# Mutating an antibody Fv against a Weissella ImmA/IrrE family metallo-endopeptidase

Target sequence: MNETLIVGGTPYEVIEVEVIDNDPMIWGQTVYEKHQLLIKQGLDDVRKRQTIIHELLHAIFFESGYAEHEEEMVNRLGITLSAIKLVKENDTPETGMSDSELISFGF

Starting Fv, with heavy (H:) and light (L:) chains each numbered sequentially: VH: EVQLVESGGGLMRPGGSLKLSCAASGFTFSRSEMSWVRQTPEKRLEWVAYISDSGGSTYYADTEKGRFTISRDNAKNTLYLQLSSLKIEDTAMYYCVRIAGFISGAYYWGQGTSVTVSS VL: DIKMTQSPSSMYASLGERVTFTCKASQDIYEGLSWFQQRPGKSPKTLIYRADYLVDGVPSRFSGSGSGQDYSLTISSLEYEDMGVYFCLQGFSRPYTFGGGTKLELK

Computed backbone of the complex, before any changes:
Amino acid sequence: MNETLIVGGTPYEVIEVEVIDNDPMIWGQTVYEKHQLLIKQGLDDVRKRQTIIHELLHAIFFESGYAEHEEEMVNRLGITLSAIKLVKENDTPETGMSDSELISFGF
Amino acid sequence: EVQLVESGGGLMRPGGSLKLSCAASGFTFSRSEMSWVRQTPEKRLEWVAYISDSGGSTYYADTEKGRFTISRDNAKNTLYLQLSSLKIEDTAMYYCVRIAGFISGAYYWGQGTSVTVSS
Amino acid sequence: DIKMTQSPSSMYASLGERVTFTCKASQDIYEGLSWFQQRPGKSPKTLIYRADYLVDGVPSRFSGSGSGQDYSLTISSLEYEDMGVYFCLQGFSRPYTFGGGTKLELK
Repeated sequence: MNETLIVGGTPYEVIEVEVIDNDPMIWGQTVYEKHQLLIKQGLDDVRKRQTIIHELLHAIFFESGYAEHEEEMVNRLGITLSAIKLVKENDTPETGMSDSELISFGF
Repeated sequence: EVQLVESGGGLMRPGGSLKLSCAASGFTFSRSEMSWVRQTPEKRLEWVAYISDSGGSTYYADTEKGRFTISRDNAKNTLYLQLSSLKIEDTAMYYCVRIAGFISGAYYWGQGTSVTVSS
Repeated sequence: DIKMTQSPSSMYASLGERVTFTCKASQDIYEGLSWFQQRPGKSPKTLIYRADYLVDGVPSRFSGSGSGQDYSLTISSLEYEDMGVYFCLQGFSRPYTFGGGTKLELK
């Protein structure tokens, strides 16, 4: 199933492929001119989510005007972003921490 | 198969200069980030330098910053490390390393080339 | 700089034994950890990356685990060719840093 992510008003299609650039060790690739995020088939759910976030960050940088950006920075940001947790101090529904304040990464 | 073959090592005096090369094959070199890693006589592994796929971004370990220069020639599938102002503590086996699977951190190592700095 | 501490520094084990090495980071590295094997007289070879993903062609008796600051490499049943030194590396934050290694010798 292909999903679409709107990045700065531009729709990007998430496409699973068997192999990227004939190299099975490549997990993902952002194709800016086609607005595609290519994801290698067969990744477990955790790795797939991490890979989608990594390629999404490339698209975010590009659509925000940073066409040149470091891969190591994207890798590090993507890893930490994948691990974000919302921890509520009292964890009660009456706290004023509404669902509208949460960031959801439903991949 | 990924192959990385280093060359250019040798015996040097302190203050000397040397250029290491790494011939790459079996993968798309121009799409790969590359690094140099060295192993000291005490067998410690130390990251030396990094270069982006295009060559536009580089990073150096603090201990050698300003003395070493990493570069690449994507037309020749070759990675380089220029060593300058060599010190005795630069004595090591120098490895060419390909970084694959950016979020995964998969690493492919070359055969190594030996650099010895002594008076 | 993130310090990587490996233990033990060396060990002796018999063929067929289960062997575990550990690697501790001075801060959270978000599973940005790789394991390498260096056989006597050879260059390092990657076994595990992203904490628990096995490199293609590496025997299935090798496995990785861990999160946060604490990581392990396990050999489920030791074989003769497993003799050598094992290193960990964090690739989360520059400068990337290695552990001091664990030397494995067969009894």

All structures and binding effects described here are computed, and none has been measured.

## L:Y30V

Given L:Y30V, the model expects diminished binding. In the starting design, L:Tyr30 of CDR-L1 rests against the target's Ile79. The valine variant cannot be placed on the target with confidence, so its contacts are unknown. A shorter side chain may cover Ile79 less well, but that is a guess. The tyrosine stays.

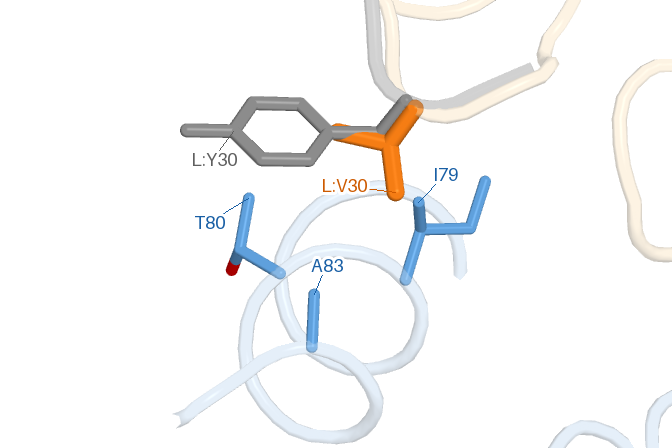
L:Y30V laid onto the earlier design's pose near Ile79, Thr80 and Ala83, with the old side chain gray, the new one orange and target residues blue. Dashes in these pictures mark polar contacts in a single prediction; the text goes by what most predictions agree on, which may be fewer bonds.

## H:E33R

The model says H:E33R leaves the interface about as strong as before. H:Glu33, in CDR-H1, lies against the target's Glu71, and arginine keeps that contact while adding a salt bridge. Opposite charges look like the better match, but an exposed ion pair often barely repays the cost of shedding water. The mutation is not kept.

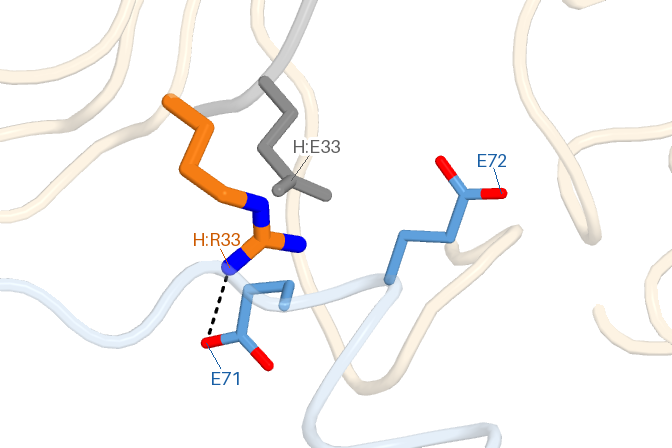
H:E33R beside the target's Glu71 and Glu72.

## H:R31Y and H:E33R

In comparison to the starting design, the binder carrying H:R31Y and H:E33R shows essentially no change in predicted affinity. H:Arg31 of CDR-H1 only grazes the target's Gln29, whereas tyrosine settles against it and hydrogen-bonds to the target's own Glu33. H:Arg33 again pairs with Glu71, but L:Asp52 loses its salt bridge to the target's Arg47. Gains and losses may cancel, and neither mutation is adopted.

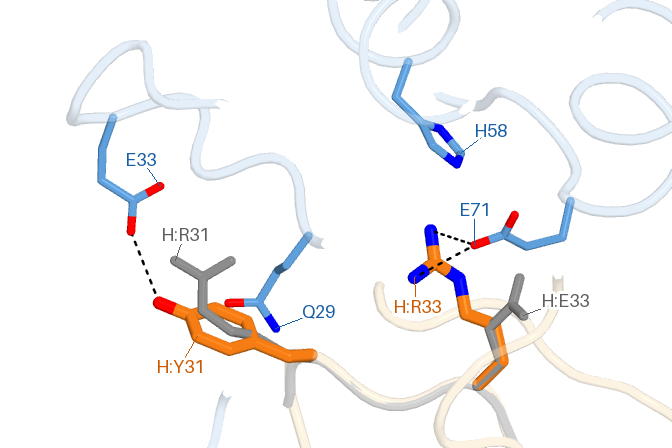
H:R31Y and H:E33R near the target's Gln29, Glu33, His58 and Glu71, with the old binder laid onto the new pose.

## H:T28Y

For the H:T28Y variant, predicted affinity rises relative to the starting design. H:Thr28, in CDR-H1, makes no lasting contact with the target, while the longer tyrosine reaches Asp21 in a target loop. The ring probably adds contact surface where threonine falls short, and the gain comes even though the bridge from L:Asp52 to Arg47 disappears. This becomes the best design so far.

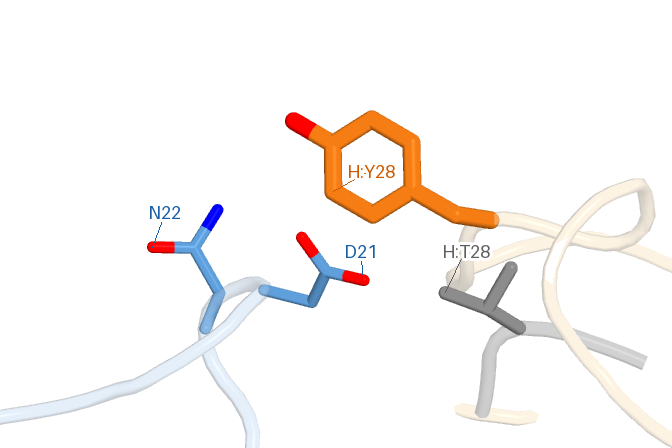
H:T28Y beside the target's Asp21 and Asn22.

## H:R31Y

Given H:R31Y on top of H:Tyr28, the model expects weaker binding. In this background H:Arg31 forms a salt bridge with the target's Asp21. Tyrosine gives that up to lie against Gln29 and hydrogen-bond to the target's Glu33. The same mutation was part of a neutral pair earlier, when the arginine had little to do, so it probably now removes something useful. The arginine stays.

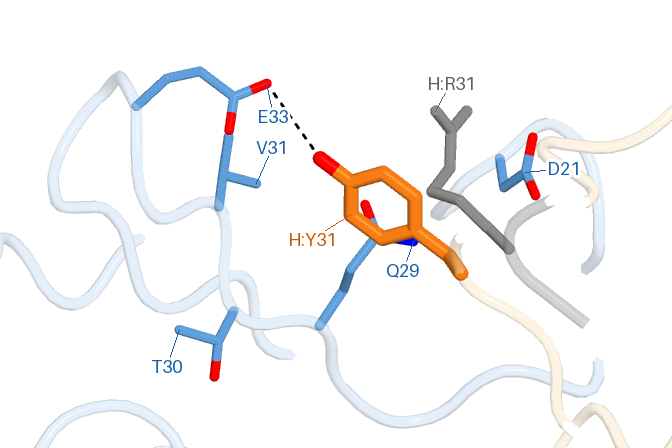
H:R31Y among the target's Asp21, Gln29, Thr30, Val31 and Glu33.

## H:I103H and L:F92I

The model says H:I103H with L:F92I weakens the interface. H:Ile103 of CDR-H3 sits against the target's Trp27 and His54; histidine keeps Trp27 but trades His54 for Thr51, to which it hydrogen-bonds. In CDR-L3, L:Phe92 covers the target's Arg76 and Ile79, which isoleucine hardly reaches, and neighboring L:Ser93 loses its hydrogen bond to Arg76. Either a polar ring in a nonpolar spot or the thinner CDR-L3 contact could be responsible. Both mutations are dropped.

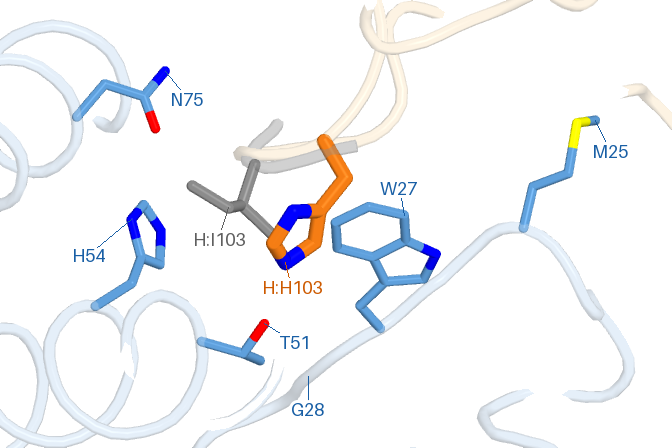
H:I103H among the target's Met25, Trp27, Gly28, Thr51, His54 and Asn75.

## H:A106P and L:S93R

In comparison to the best design so far, the binder carrying H:A106P and L:S93R shows a large loss of predicted affinity. H:Ala106 of CDR-H3 touches the target's Met25, and proline does not. The loop's contacts also shuffle: H:Ile103 and H:Tyr107 meet Met25, H:Tyr108 leaves it, and H:Phe102 meets Trp27.

Meanwhile, L:Arg93 replaces the serine's hydrogen bond to the target's Arg76 with a positive charge right beside it. Backbone strain and repulsion are both plausible causes, and neither mutation is kept.

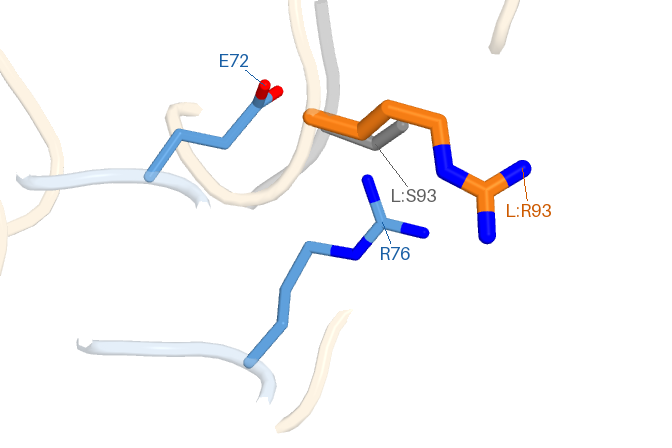
L:S93R beside the target's Glu72 and Arg76.

## H:R31N

For the H:R31N variant, predicted affinity falls steeply relative to the best design so far. Asparagine is short and neutral, so it only brushes the target's Asp21 and Gln29, and the salt bridge to Asp21 is gone. L:Asp52 regains its bridge to Arg47, evidently without making up the difference. Tyrosine's contacts with Gln29 and the target's Glu33 may explain why it cost less here. H:Arg31 is retained.

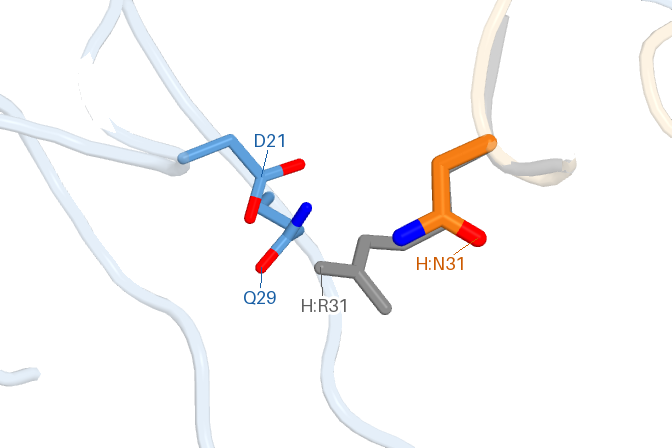
H:R31N near the target's Asp21 and Gln29.

## H:I99R and H:I103L

Given H:I99R and H:I103L, both in CDR-H3, the model expects improved binding. Leucine at H:103 keeps the contacts with the target's Trp27 and His54 and adds Thr51, perhaps because branching farther from the backbone fits this spot better. Neither residue at H:99 holds a contact with the target, so any effect there is presumably indirect.

Elsewhere, L:Arg50 comes against the target's Arg47, and L:Ser93 gains a hydrogen bond to Glu72. The credit cannot be divided, and both mutations join H:T28Y in the best design so far.

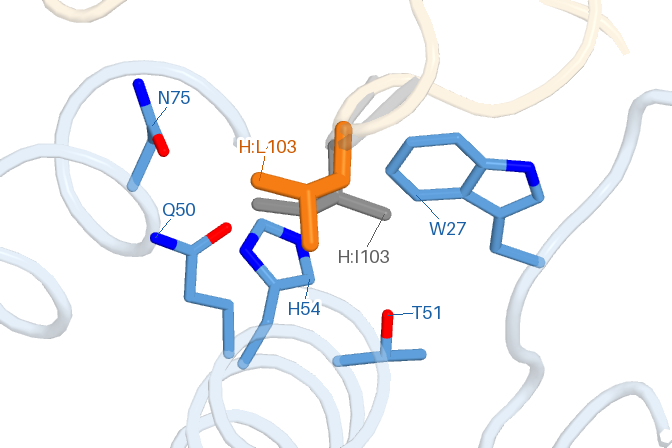
H:I103L among the target's Trp27, Gln50, Thr51, His54 and Asn75.

## H:Y108D and L:R50Y

The model says H:Y108D with L:R50Y loosens the binder's hold on the target. H:Tyr108 of CDR-H3 hydrogen-bonds to the target's Asp23 and leans on Met25, while aspartate does neither. In CDR-L2, L:Tyr50 preserves the arginine's contacts with Trp27 and Arg47, removes the like-charge pairing with Arg47 and hydrogen-bonds to Gln50. That looks favorable, making H:Y108D the likelier cause, though neither is tested alone. Both are set aside.

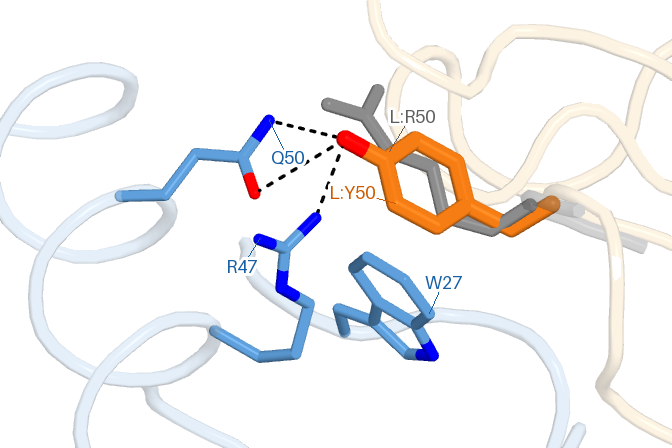
L:R50Y beside the target's Trp27, Arg47 and Gln50.

## H:Y108F and L:Y53D

In comparison to the best design so far, the binder carrying H:Y108F and L:Y53D shows a loss of predicted affinity. Phenylalanine stays on the target's Met25 but lacks the hydroxyl that bonds to Asp23. L:Tyr53 of CDR-L2 lies against Trp27 and Arg47 and hydrogen-bonds to Asp44; aspartate exchanges all this for a salt bridge to Arg47.

L:Asp52 also bridges to Arg47, L:Arg50 shifts from Arg47 to Gln50, and L:Tyr49 loses Trp27. The added charge pairing apparently cannot replace what the tyrosines provide, and the pair is discarded.

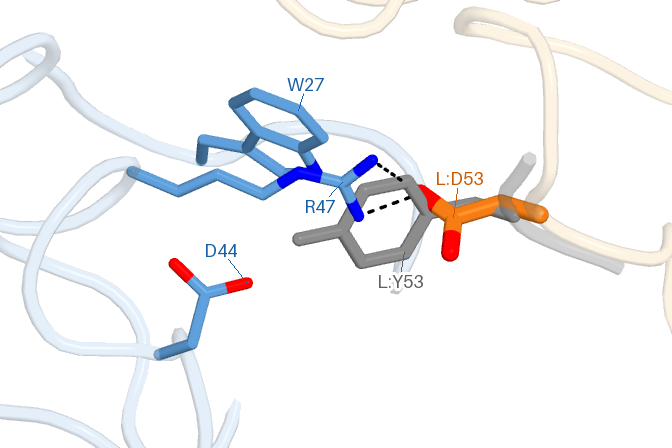
L:Y53D near the target's Trp27, Asp44 and Arg47.

## H:F102N

For the H:F102N variant, predicted affinity drops below that of the best design so far. H:Phe102 of CDR-H3 spreads across the target's helical residues Glu71, Glu72 and Asn75. Asparagine instead touches His54 and Glu71 and hydrogen-bonds to Glu55 and the Gly28 backbone.

H:Ser52 gains a hydrogen bond to Glu68, while L:Ser93 loses its bond to Glu72 and L:Arg50 leaves Arg47. Even in these polar surroundings, a large nonpolar side chain seems worth more than new hydrogen bonds. The phenylalanine stays.

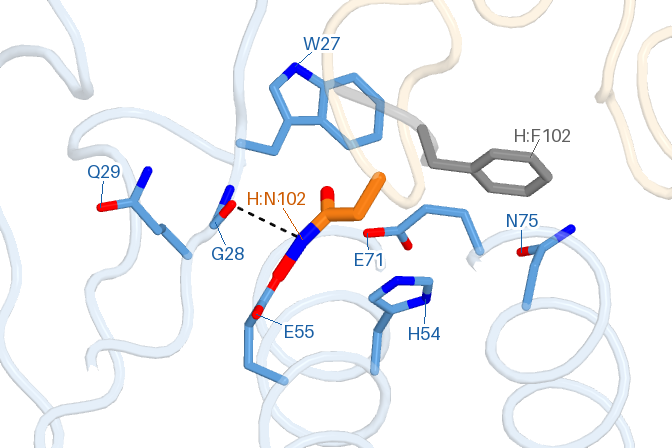
H:F102N among the target's Trp27, Gly28, Gln29, His54, Glu55, Glu71 and Asn75.

## H:Y28R and L:Y30V

Given H:Y28R and L:Y30V, the model expects reduced binding. H:Arg28 keeps the tyrosine's contact with the target's Asp21 and adds a salt bridge, while H:Arg31 picks up the target's Gln29 and Glu33. L:Val30 still touches Ile79, so the contacts offer no clear reason for the decline. L:Y30V was unfavorable alone and may be responsible, which leaves the worth of H:Arg28 open. Both tyrosines remain.

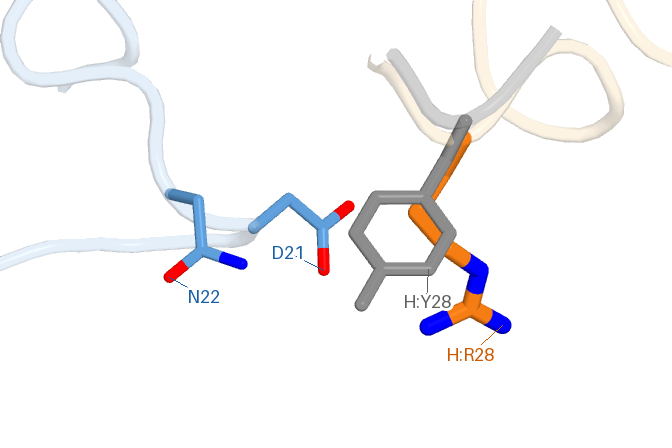
H:Y28R beside the target's Asp21 and Asn22.

## L:R94Y

The model says L:R94Y weakens the interface with the target. L:Arg94 of CDR-L3 forms salt bridges with the target's Glu70 and Glu72. Tyrosine still lies against Glu72 and keeps the backbone hydrogen bond to it, but carries no charge; L:Arg50 also loses contact with Arg47. Since the local packing survives, the missing charge is the likely cause. The arginine is kept.

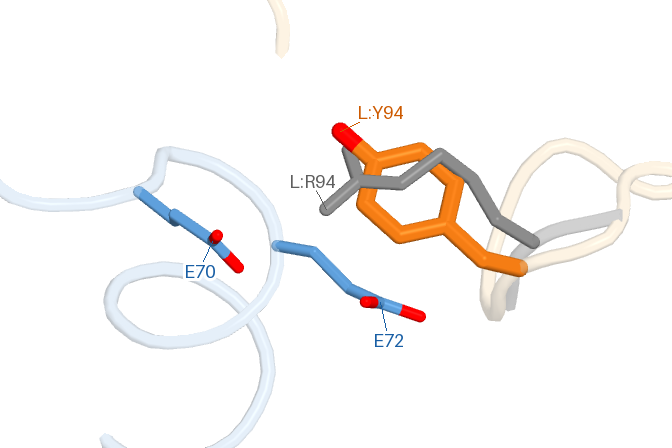
L:R94Y beside the target's Glu70 and Glu72.

## H:F102M and L:E31T

In comparison to the best design so far, the binder carrying H:F102M and L:E31T shows no real change in predicted affinity. Methionine holds the target's Glu71 and Asn75 and swaps Glu72 for His54, while H:Ala100 gains contact with Met25. In CDR-L1, threonine turns the salt bridge between L:Glu31 and the target's Arg47 into a hydrogen bond. Nonpolar bulk may be enough at H:102, although the mutations could be offsetting each other. Neither is carried forward.

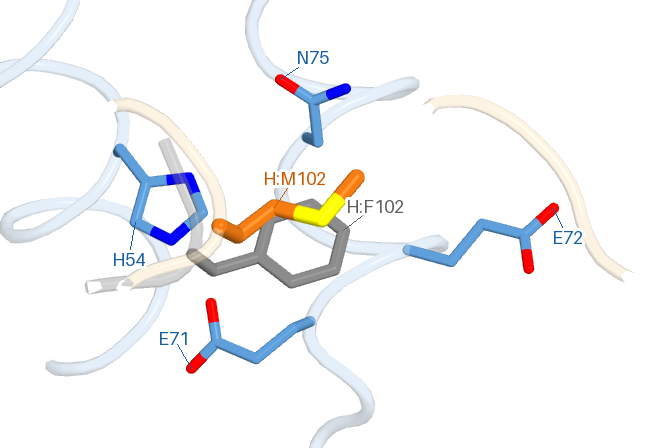
H:F102M among the target's His54, Glu71, Glu72 and Asn75.

## L:D56I

For the L:D56I variant, predicted affinity stays about level with the best design so far. L:Asp56 of CDR-L2 only skims the target's Pro24, and isoleucine makes fuller contact. Nonpolar side chains suit proline, but this patch is probably too small or exposed to matter. The aspartate stays.

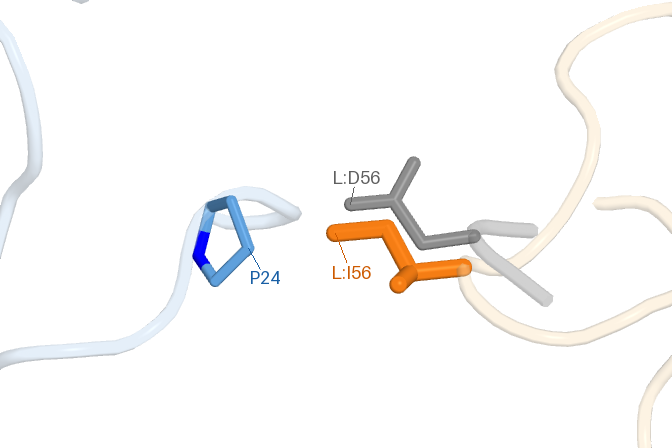
L:D56I beside the target's Pro24.

## The final design

The best design overall carries H:T28Y, H:I99R and H:I103L. It is predicted to bind far better than the starting Fv, and its interface is modelled with confidence.

Final sequence: VH: EVQLVESGGGLMRPGGSLKLSCAASGFYFSRSEMSWVRQTPEKRLEWVAYISDSGGSTYYADTEKGRFTISRDNAKNTLYLQLSSLKIEDTAMYYCVRRAGFLSGAYYWGQGTSVTVSS VL: DIKMTQSPSSMYASLGERVTFTCKASQDIYEGLSWFQQRPGKSPKTLIYRADYLVDGVPSRFSGSGSGQDYSLTISSLEYEDMGVYFCLQGFSRPYTFGGGTKLELK

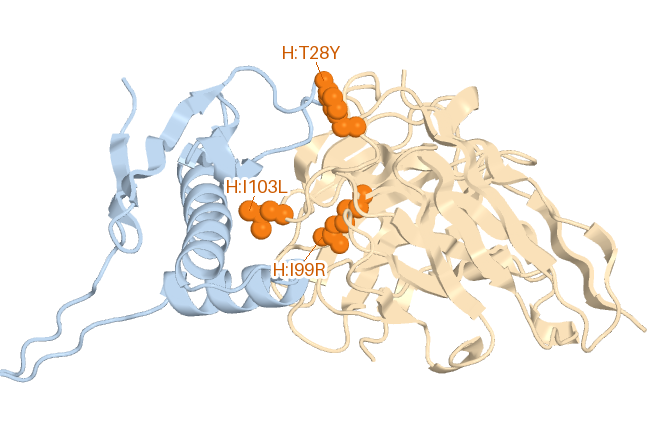
The whole final complex, with the target pale blue, the binder pale orange and the side chains that differ from the start as orange spheres.

## What this target wants from a binder

The predictions favor aromatic and nonpolar side chains around the target's Met25 and Trp27, supplied by H:Leu103, H:Ala106, H:Tyr108, L:Tyr49 and L:Tyr53. Leucine at H:103 is supported only together with H:Arg99. Along the helix from Glu71 to Ile79, the predictions favor a bulky nonpolar residue at H:102 and rings at L:30 and L:92, with a small hydrogen-bonding serine at L:93 beside Arg76.

At the target's acidic loops, the modelled interface relies on arginines: H:Arg31 for Asp21, H:Arg98 for Asp23, and L:Arg94 for Glu70 and Glu72. Tyrosine at H:28 extends the contact with Asp21 and is the one mutation that improves predicted binding alone.

The predictions argue against removing the charge at H:31 or L:94 and against trading contact-making rings for small side chains. Proline at H:106 and arginine at L:93 are strongly disfavored, at least together. Extra contacts are not enough in themselves: neither a salt bridge from H:33 nor nonpolar contact from L:56 brings a predicted gain.